A binder for this site has a mixed chemical problem to solve. The surface, on a protein annotated as thymidylate synthase and perhaps only one domain of it, brings together helices, a strand and loops, with aromatic rings lying among amides, charges and exposed backbone. Covering the rings is favorable, but any polar group buried along with them gives up its water and needs a new partner.

The target sequence is: MERKYELSTGILECYPLYAIFHFNAPFYDRDEAKEFVQTIDTHYKNRKCVVISNREMAKNVNPEVYNSVKSKCVIGIAIVSNSEIVKKEAYNEQGLFEGAFSYFGTIEEAEDWAKTVISDY

The binder is an antibody Fv, with heavy and light chains that start as: VH: QVHLQQSGAELMKPGASVKISCKATGYTLTAFSLEWVKQRPGHGLEWLGEIMPSVGLAHYNEKFKGKATFTTDTSSNTAYMQLSSLTSEDSAVYYCSRKLFAFKKNYWGQGTSVTVSS VL: DIVMTQATPSIPVTPGESVSISCRSNKSLDDSDGPSFFYWFLQRPGQSPRLLIFRISNRASGVPDRFSGSGSGTAFTLRISRVEAADVGIYFCLQRVGNSRTFGAGTKLELK

A model of the two together, with the target as the first chain:
């Protein structure tokens, strides 16, 4: 782990190829996305990364943030959850993100996927 | 370089089923969703749906639910689409495409012609 | 249930002319926070479709600046200045609001 950040919406753990975000907030909208993207882009600079979004429960993520707040570093997003509600939300979010996107039941699966996405970039 | 190679043309009888393949090279199939598109001669394009190969989970256009079935074999880096209960309306060229909007680029297979004759 | 209409099925052109291709939706593609989920694709003769313009006005990789897109709400336009022989083919619009994806029927650009 290169560094850990405490954001208004959760804890971001940054690794060389991917970051794990432990989402813990009642919603996620434009201002929250700006904070997240600014942190990611400052940390990774010219590197590319995958974000693993650990969501244990359904969250109110505004899907429009994918079009209005963009990272220069994030090339993929993995949603990690065992909730069918979050799984359905992830499908709706997939169409709005212009990059690699997937859903997994465990962080370990998402980590393996992230390495593949980076390797294929 | 990314390439999607589809299986060859199919001549089918009404009521039969057909399975067409889409083999990915130059990237790992599980890195992106894979989409399927239908094009009838002289007509537009119709989106059939997509599959997330990492979990094998598909989302279908409601118009094609029950007609098309998407699967993947990650060990061979290949996606499949099966069309069931074929009619003349299923005669078309079918394309696989890596996620249409990823990285300001998209990649399409060369198309597979399916002809259903009476 | 979003329908994309390209009212003109074919446009004959002479190289060097400028041309506009129109596409309309039956519902607004605008949202409260940003640009519409609207795209243009080109299919050249004997080839698969390829992305040309994303999010109304942004050119895909390798697309010349003589291609430009514009529009909002329910009305969208692709403009091609100084048409070249290589620009012949069928141009499709696409919307992708949410998990819906609907193409227009296409507008064929052909040489006179």
């Amino acid at each position: 782990m290169e560094r850990k950040y405490e954001l208004s919406t959760g804890i971001l753990e940054c690794y060389p190829l991917y970051a794990i975000f432990h989402f813990n907030a009642p919603f996620y909208d434009r201002d929250e996305a700006k904070e997240f993207v600014q942190t990611i882009d400052t940390h990774y600079k010219n590197r590319k990364c995958v974000v693993i979004s650990n969501r244990e429960m359904a969250k109110n993520v505004n899907p429009e943030v994918y079009n209005s707040v963009k990272s220069k570093c994030v090339i993929g997003i993995a949603i990690v959850s065992n909730s069918e509600i979050v799984k359905k939300e992830a499908y709706n979010e997939q169409g709005l993100f212009e990059g690699a996107f997937s859903y997994f039941g465990t962080i370990e699966e998402a980590e393996d996927w992230a390495k593949t996405v980076i390797s294929d970039y | 370089q990314v390439h999607l190679q589809q299986s060859g043309a199919e001549l089918m009888k009404p009521g039969a089923s057909v399975k067409i393949s889409c083999k990915a090279t130059g990237y790992t199939l599980t890195a992106f969703s894979l989409e399927w598109v239908k094009q009838r001669p002289g007509h537009g394009l119709e989106w059939l749906g997509e599959i997330m190969p990492s979990v094998g989970l598909a989302h279908y256009n409601e118009k094609f639910k029950g007609k098309a079935t998407f699967t993947t074999d990650t060990s061979s880096n290949t996606a499949y689409m099966q069309l069931s209960s074929l009619t003349s309306e299923d005669s078309a060229v079918y394309y696989c495409s890596r996620k249409l909007f990823a990285f300001k680029k998209n990649y399409w297979g060369q198309g597979t012609s399916v002809t259903v004759s009476s | 249930d979003i329908v994309m209409t390209q009212a003109t099925p074919s446009i004959p052109v002479t190289p060097g002319e400028s041309v506009s291709i129109s596409c309309r939706s039956n519902k607004s593609l605008d949202d409260s926070d940003g640009p519409s989920f609207f795209y243009w694709f080109l299919q050249r003769p004997g080839q698969s479709p390829r992305l040309l313009i994303f999010r109304i006005s942004n050119r895909a990789s390798g697309v010349p600046d003589r291609f430009s897109g514009s529009g909002s709400g329910t009305a969208f336009t692709l403009r091609i200045s100084r048409v070249e022989a290589a620009d012949v083919g069928i141009y499709f619009c696409l919307q992708r609001v949410g998990n819906s994806r609907t193409f227009g029927a296409g507008t064929k650009l052909e040489l006179k």

Residues are numbered sequentially along each chain, and those marked heavy or light belong to the binder. Every structure and every effect on binding here is a computational judgment of a predicted interface, and none is measured. Each candidate is made from the parent, the best design so far, and compared with it.

Is proline in place of heavy Leu100 tolerated without loss of affinity? No, affinity is predicted to fall. Leu100, in CDR-H3, has no lasting contact with the target, and the candidate cannot be placed with confidence. The residue does sit between heavy Lys99, which hydrogen bonds to the target's backbone, and heavy Phe101, which rests against target Glu98. Proline restricts the backbone and removes its amide hydrogen, so it may distort the stretch that presents these neighbors.

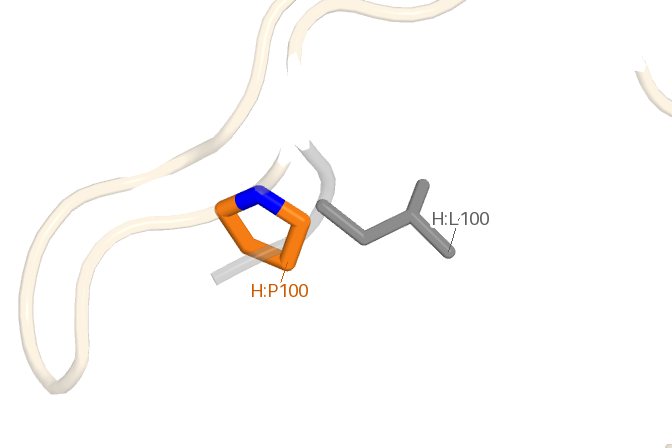
Proline in place of heavy Leu100 is overlaid on the parent's pose, with the old side chain gray, the new one orange and no target residue (blue in these close-ups) near enough to draw. The close-ups each come from a single predicted structure, whose polar contacts are dashed; a bond that most other predictions lack is treated as absent in the text.

How does asparagine in place of light Tyr39 alter the interaction? The predicted interaction is diminished. This CDR-L1 tyrosine only grazes target Glu98, and the candidate has no reliable pose. So faint a contact hardly explains the loss, though the large ring may support the surrounding loops in a way that a small amide cannot.

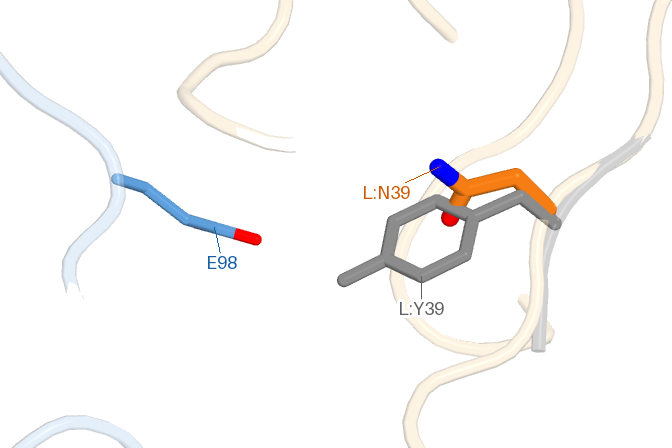
Asparagine in place of light Tyr39 is overlaid on the parent's pose beside target Glu98.

Does phenylalanine in place of heavy Glu50 leave the target bound more firmly? No, less firmly, by prediction. Glu50, in CDR-H2, accepts a hydrogen bond from target Gln94. Phenylalanine cannot replace that bond and adds bulk beside a polar group. Either could account for the loss, but the candidate's placement is too uncertain to tell.

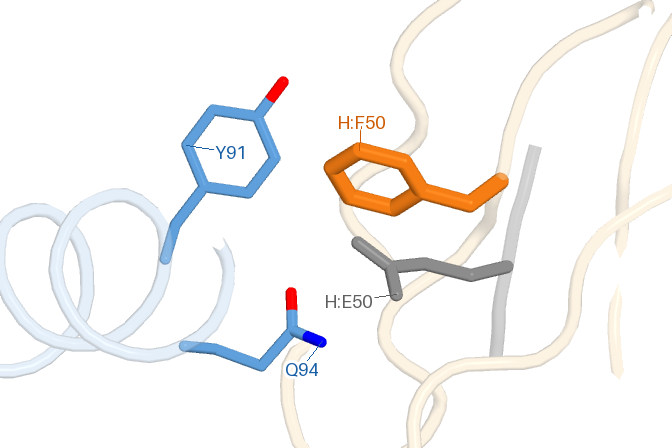
Phenylalanine in place of heavy Glu50 is shown with target Tyr91 and Gln94.

Would you call valine in place of light Gly34 a gain or a loss? It is a predicted gain. The CDR-L1 glycine makes no regular contact, while valine brushes target Asn67 and Leu96. Next door, light Pro35 now settles against those same residues, and heavy Lys105 gains a hydrogen bond to the backbone of target Asp120. Valine allows far fewer conformations than glycine, so the benefit may come from steadying the loop. This candidate becomes the parent.

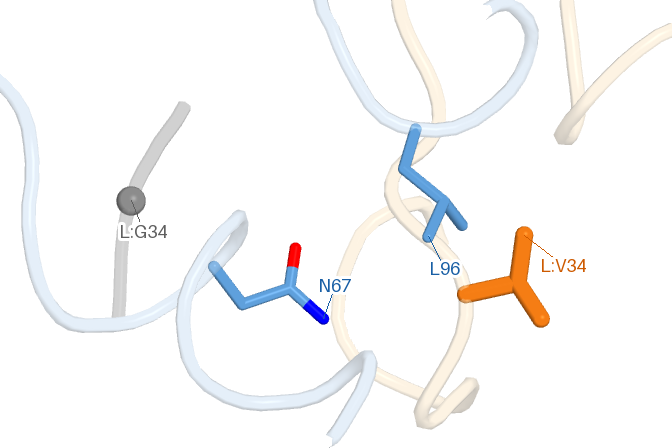
Valine in place of light Gly34 is shown near target Asn67 and Leu96, with the old binder overlaid on the new pose.

Is it true that histidine in place of light Arg55 costs some binding? No, predicted binding is retained. The CDR-L2 arginine lies against target Glu98 and forms a salt bridge with it. Histidine stays against the glutamate and hydrogen bonds to it, although light Pro35 loses touch with target Asn67. A close polar contact can apparently stand in for the ion pair. With nothing gained overall, the parent keeps arginine.

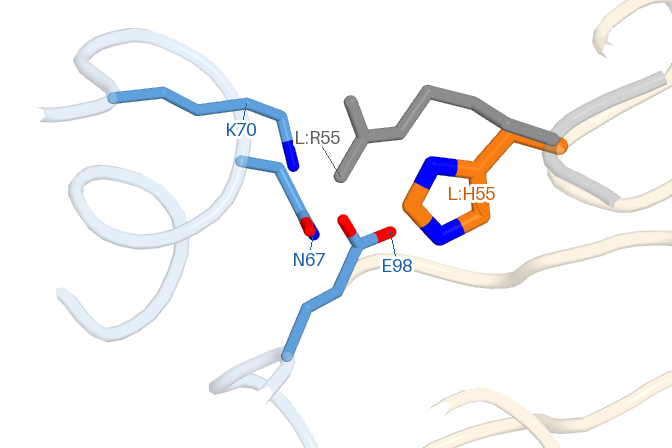
Histidine in place of light Arg55 is shown with target Asn67, Lys70 and Glu98, with the old binder overlaid on the new pose.

What should we expect from aspartate in place of heavy Phe32 together with phenylalanine in place of heavy Leu57? Predicted binding is comparable to the parent's. In CDR-H1, Phe32 rests on target Ala100, whereas aspartate only skims Ala100 and Phe101. In CDR-H2, the new ring keeps the leucine's contact with target Tyr91 and extends to Lys88, while heavy Val55 also meets Tyr91. A loss may be offsetting a gain, but the two cannot be separated. Neither mutation is kept.

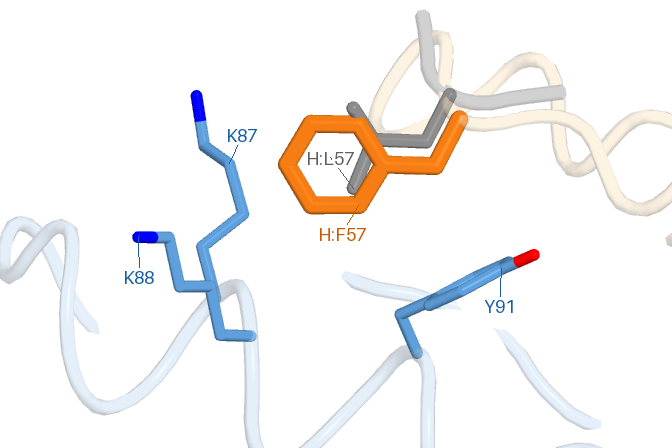
Phenylalanine in place of heavy Leu57 is shown with target Lys87, Lys88 and Tyr91.

Can the binder take leucine in place of heavy Arg98 and keep its affinity? No, the prediction is that affinity is lost. At the base of CDR-H3, Arg98 forms a salt bridge with target Asp120. Leucine is shorter and uncharged, and the candidate finds no dependable pose. Losing the ion pair is a plausible cause, although an arginine here may also help shape the loop.

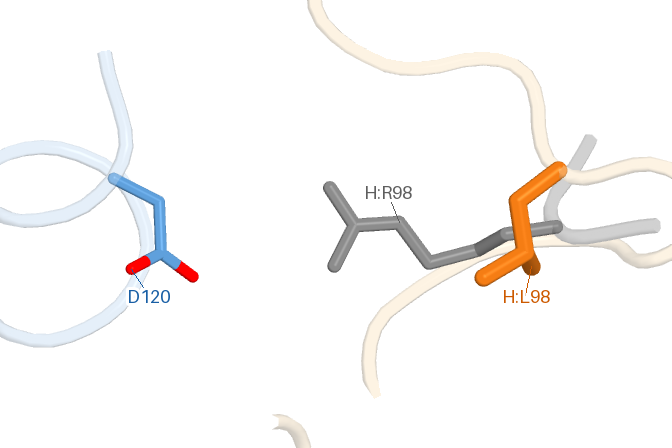
Leucine in place of heavy Arg98 is shown with target Asp120.

What does glutamate in place of light Asn58 do to the interaction? The computed interaction is enhanced. Neither side chain at this CDR-L2 position stays in touch with the target, so the contacts offer no explanation. The added charge might act at a distance, but that is conjecture. The glutamate is carried forward.

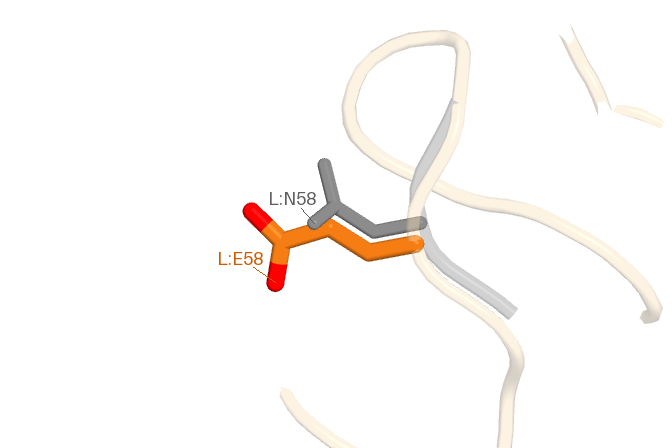
Glutamate in place of light Asn58 is shown with no target residue near enough to draw.

Is the target held more firmly with leucine in place of heavy His59? No, it is predicted to be held just as firmly. The CDR-H2 histidine lies against target Tyr91, with a backbone hydrogen bond between the two residues. Leucine keeps the packing without that bond, and light Asn99 gains a hydrogen bond to the backbone of target Gly95. Covering the tyrosine seems not to require a ring. The parent is unchanged.

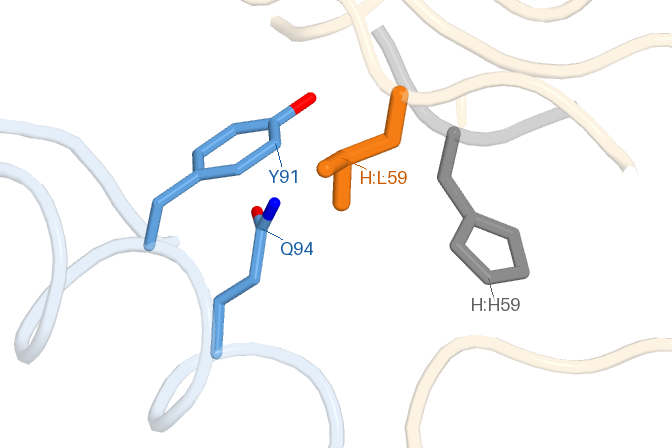
Leucine in place of heavy His59 is shown with target Tyr91 and Gln94.

In your view, is proline in place of heavy Lys104 a gain or a loss? Seemingly a gain in predicted binding. The CDR-H3 lysine has no settled contact, but proline lies against target Tyr121, a suitable pairing of a compact nonpolar ring with an aromatic one. The wider interface shifts too. Heavy Phe103 reaches target Asp120, heavy Ala31 makes a backbone hydrogen bond to target Ser102, and heavy Phe32 moves from target Ala100 to Trp113. In exchange, heavy Met52 leaves target Gln94 and heavy Ser54 loses its bond to Ser102. Proline may both add contact and fix the loop in a useful shape. This is the new parent.

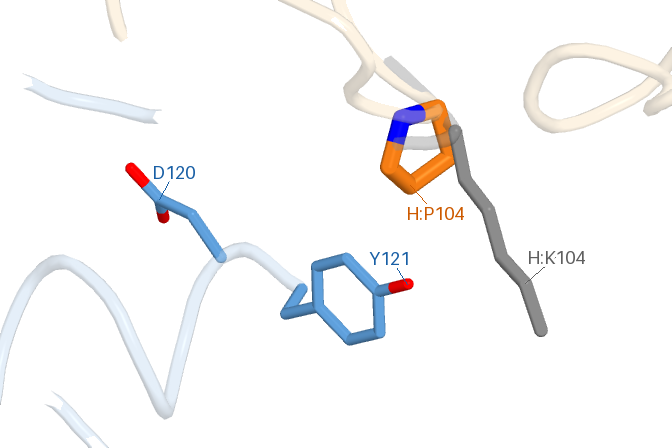
Proline in place of heavy Lys104 is shown with target Asp120 and Tyr121.

True or false: would isoleucine in place of heavy Val55 cost some binding? False, binding is expected to hold. Both branched side chains at this CDR-H2 position nestle against target Lys87, Tyr91 and Tyr103. The extra carbon fits but finds no new partner, and valine stays.

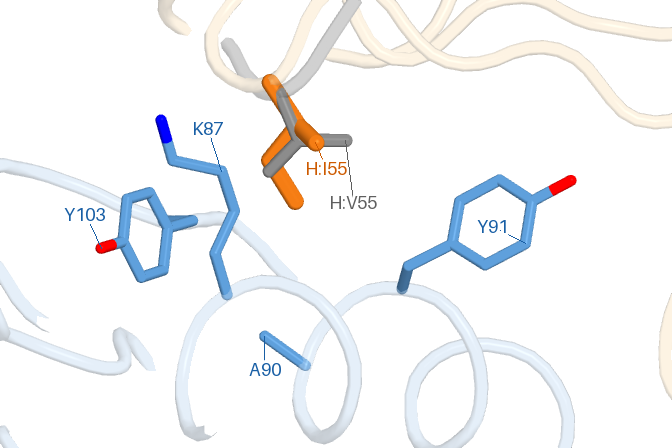
Isoleucine in place of heavy Val55 is shown with target Lys87, Ala90, Tyr91 and Tyr103.

What is the likely outcome of serine in place of light Asp33? Modelled binding is much like the parent's. The CDR-L1 aspartate shares a backbone hydrogen bond with target Asn67, which serine merely brushes. Neither that bond nor the negative charge appears to count for much, and the mutation is not adopted.

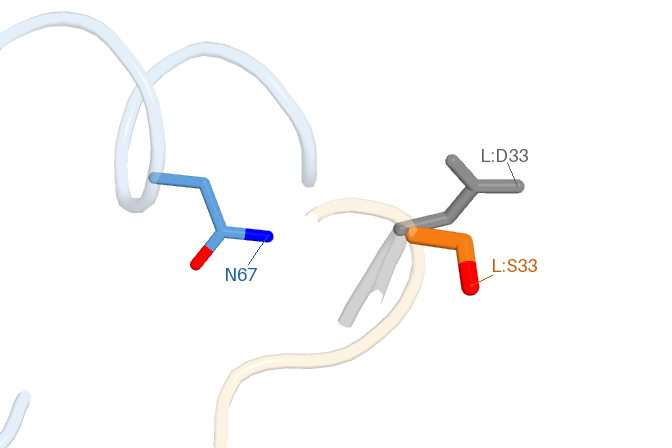
Serine in place of light Asp33 is shown with target Asn67.

Are isoleucine in place of heavy Leu57 and glutamate in place of heavy His59 tolerated together? Yes, and predicted affinity even improves. Both new CDR-H2 side chains stay against target Tyr91. The histidine's hydrogen bonds to that residue disappear, but heavy Glu50 now forms one, and heavy Met52 and Lys99 close in on target Gln94. Light Asp33 gives up its bond to target Asn67. The benefit may lie in a better fit around Tyr91 and Gln94, though neither mutation can be credited alone. Both pass into the parent.

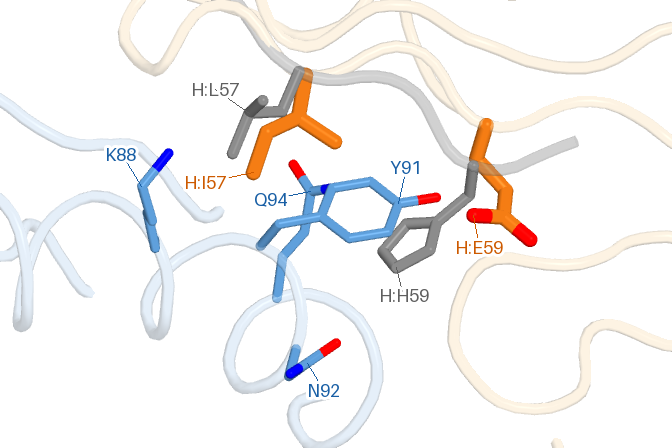
Isoleucine in place of heavy Leu57 and glutamate in place of heavy His59 are shown with target Lys88, Tyr91, Asn92 and Gln94.

How does glycine in place of heavy Phe101 change the interaction? It leaves the predicted interaction about the same. In the parent, this CDR-H3 ring lies along target Gly99, Ala100 and Phe101, while glycine only just reaches target Glu98 and Gly99. Heavy Phe32 picks up target Thr116, and heavy Met52 slips off Gln94. Those shifts do not clearly explain how a whole ring can be spared, a reminder that a visible contact need not be an essential one. The parent keeps phenylalanine.

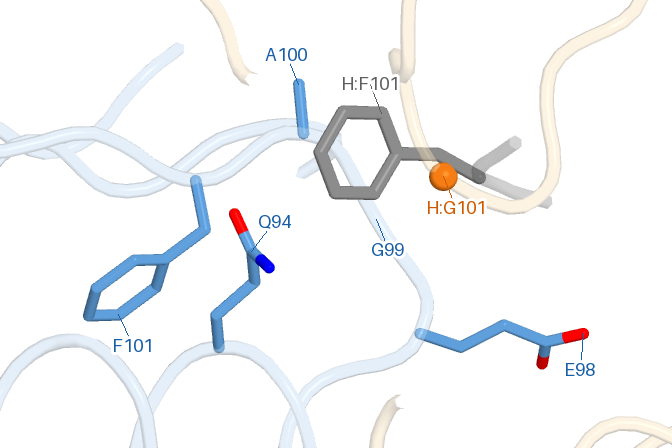
Glycine in place of heavy Phe101 is shown with target Gln94, Glu98, Gly99, Ala100 and Phe101.

Does lysine in place of light Arg55 hold the target more firmly? No, far less firmly in the prediction. Lysine keeps the positive charge, yet it loses both the salt bridge and the close packing with target Glu98, which it hardly reaches. Since histidine holds up at this position in an earlier parent, charge alone seems insufficient. Arginine and histidine both have flat, hydrogen-bonding groups that can lie against the glutamate, and lysine's flexible tip may be unable to match them. Arginine stays.

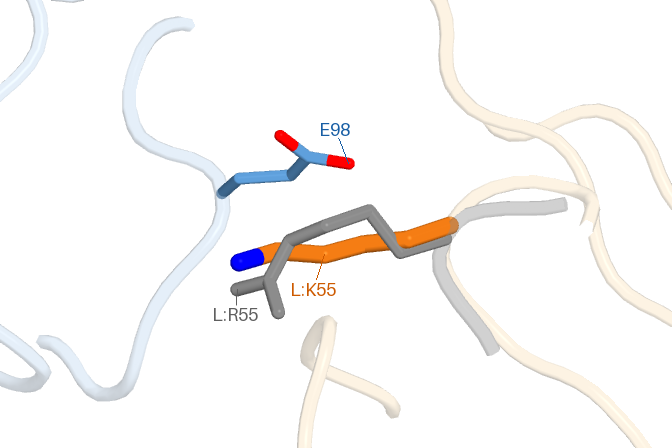
Lysine in place of light Arg55 is shown with target Glu98.

Would you judge serine in place of light Pro35 a gain or a loss? Seemingly neither, as predicted binding is a wash. The CDR-L1 proline rests against target Asn67 and Leu96. Serine gives up Asn67, stays against Leu96 and hydrogen bonds to its backbone. The polar contact may make up for the lost packing, and the parent stands.

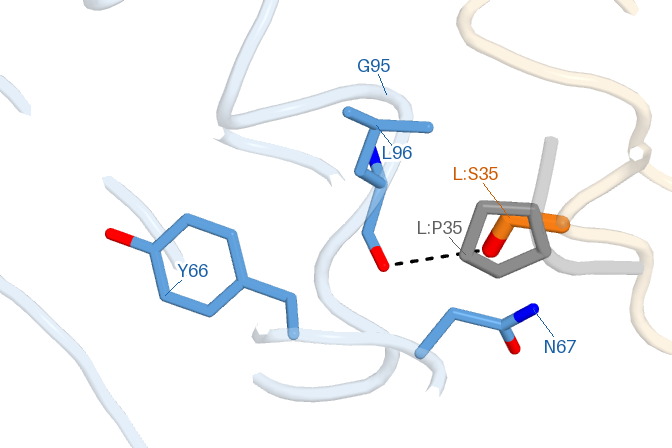
Serine in place of light Pro35 is shown with target Tyr66, Asn67, Gly95 and Leu96.

Is it true that lysine in place of light Ser32 costs some binding? Yes, predicted binding falls. The CDR-L1 serine grazes target Asn67. Lysine does likewise and also approaches Glu64, but forms no salt bridge. Meanwhile, heavy Phe101 gains contact with target Gln94 and heavy Met52 loses it. These small changes leave the cause unclear, and the mutation is dropped.

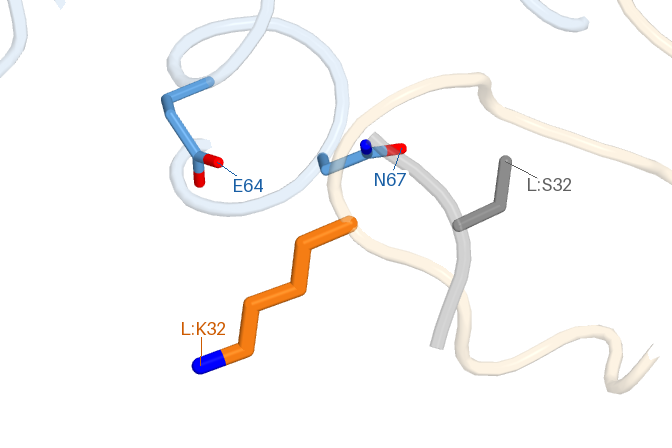
Lysine in place of light Ser32 is shown with target Glu64 and Asn67.

The best design overall carries light Val34 and Glu58 with heavy Ile57, Glu59 and Pro104. It is predicted to bind far better than the starting design, and its interface is modelled with confidence.

Its sequences are: VH: QVHLQQSGAELMKPGASVKISCKATGYTLTAFSLEWVKQRPGHGLEWLGEIMPSVGIAEYNEKFKGKATFTTDTSSNTAYMQLSSLTSEDSAVYYCSRKLFAFPKNYWGQGTSVTVSS VL: DIVMTQATPSIPVTPGESVSISCRSNKSLDDSDVPSFFYWFLQRPGQSPRLLIFRISERASGVPDRFSGSGSGTAFTLRISRVEAADVGIYFCLQRVGNSRTFGAGTKLELK

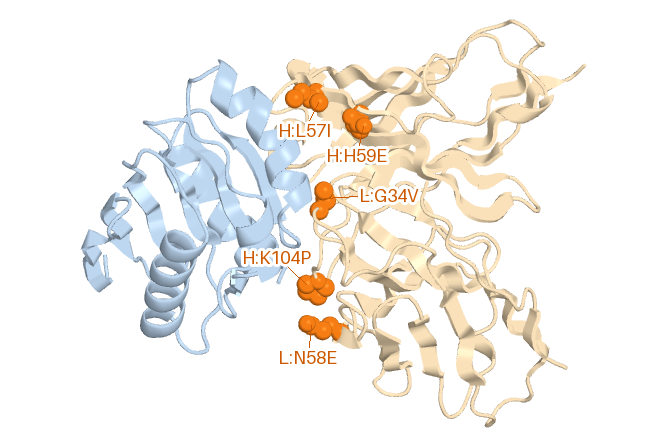
The final complex is shown with the target pale blue, the binder pale orange and the side chains that differ from the start as orange spheres.

What, then, does this target want? The predictions favor a binder that surrounds target Tyr91 and Gln94 with both packing and hydrogen bonds. Heavy Met52, Ile57 and Glu59 cover the tyrosine, heavy Glu50 hydrogen bonds to it, and heavy Ser33 and light Asn99 bond to the glutamine. A branched nonpolar residue at heavy 55 suits target Lys87 and Tyr103. Around target Trp113, Val117 and Tyr121, the favored design presents nonpolar rings: heavy Phe32, Phe103 and Pro104.

The predictions also favor close partners for two target acids: heavy Arg98 for Asp120, and arginine or histidine at light 55 for Glu98. They prefer valine to glycine at light 34, near target Asn67 and Leu96, and glutamate at light 58 for reasons the contacts do not reveal. There is room for variation at light 33 and 35 and at heavy 101.

Above all, the predictions argue against lysine at light 55, however conservative it looks. They also disfavor lysine at light 32 and the nonpolar replacements tried for heavy Glu50 and Arg98. Residues with little direct contact deserve care as well, since asparagine at light 39 and proline at heavy 100 both weaken predicted binding, perhaps by disturbing the loops that meet the target.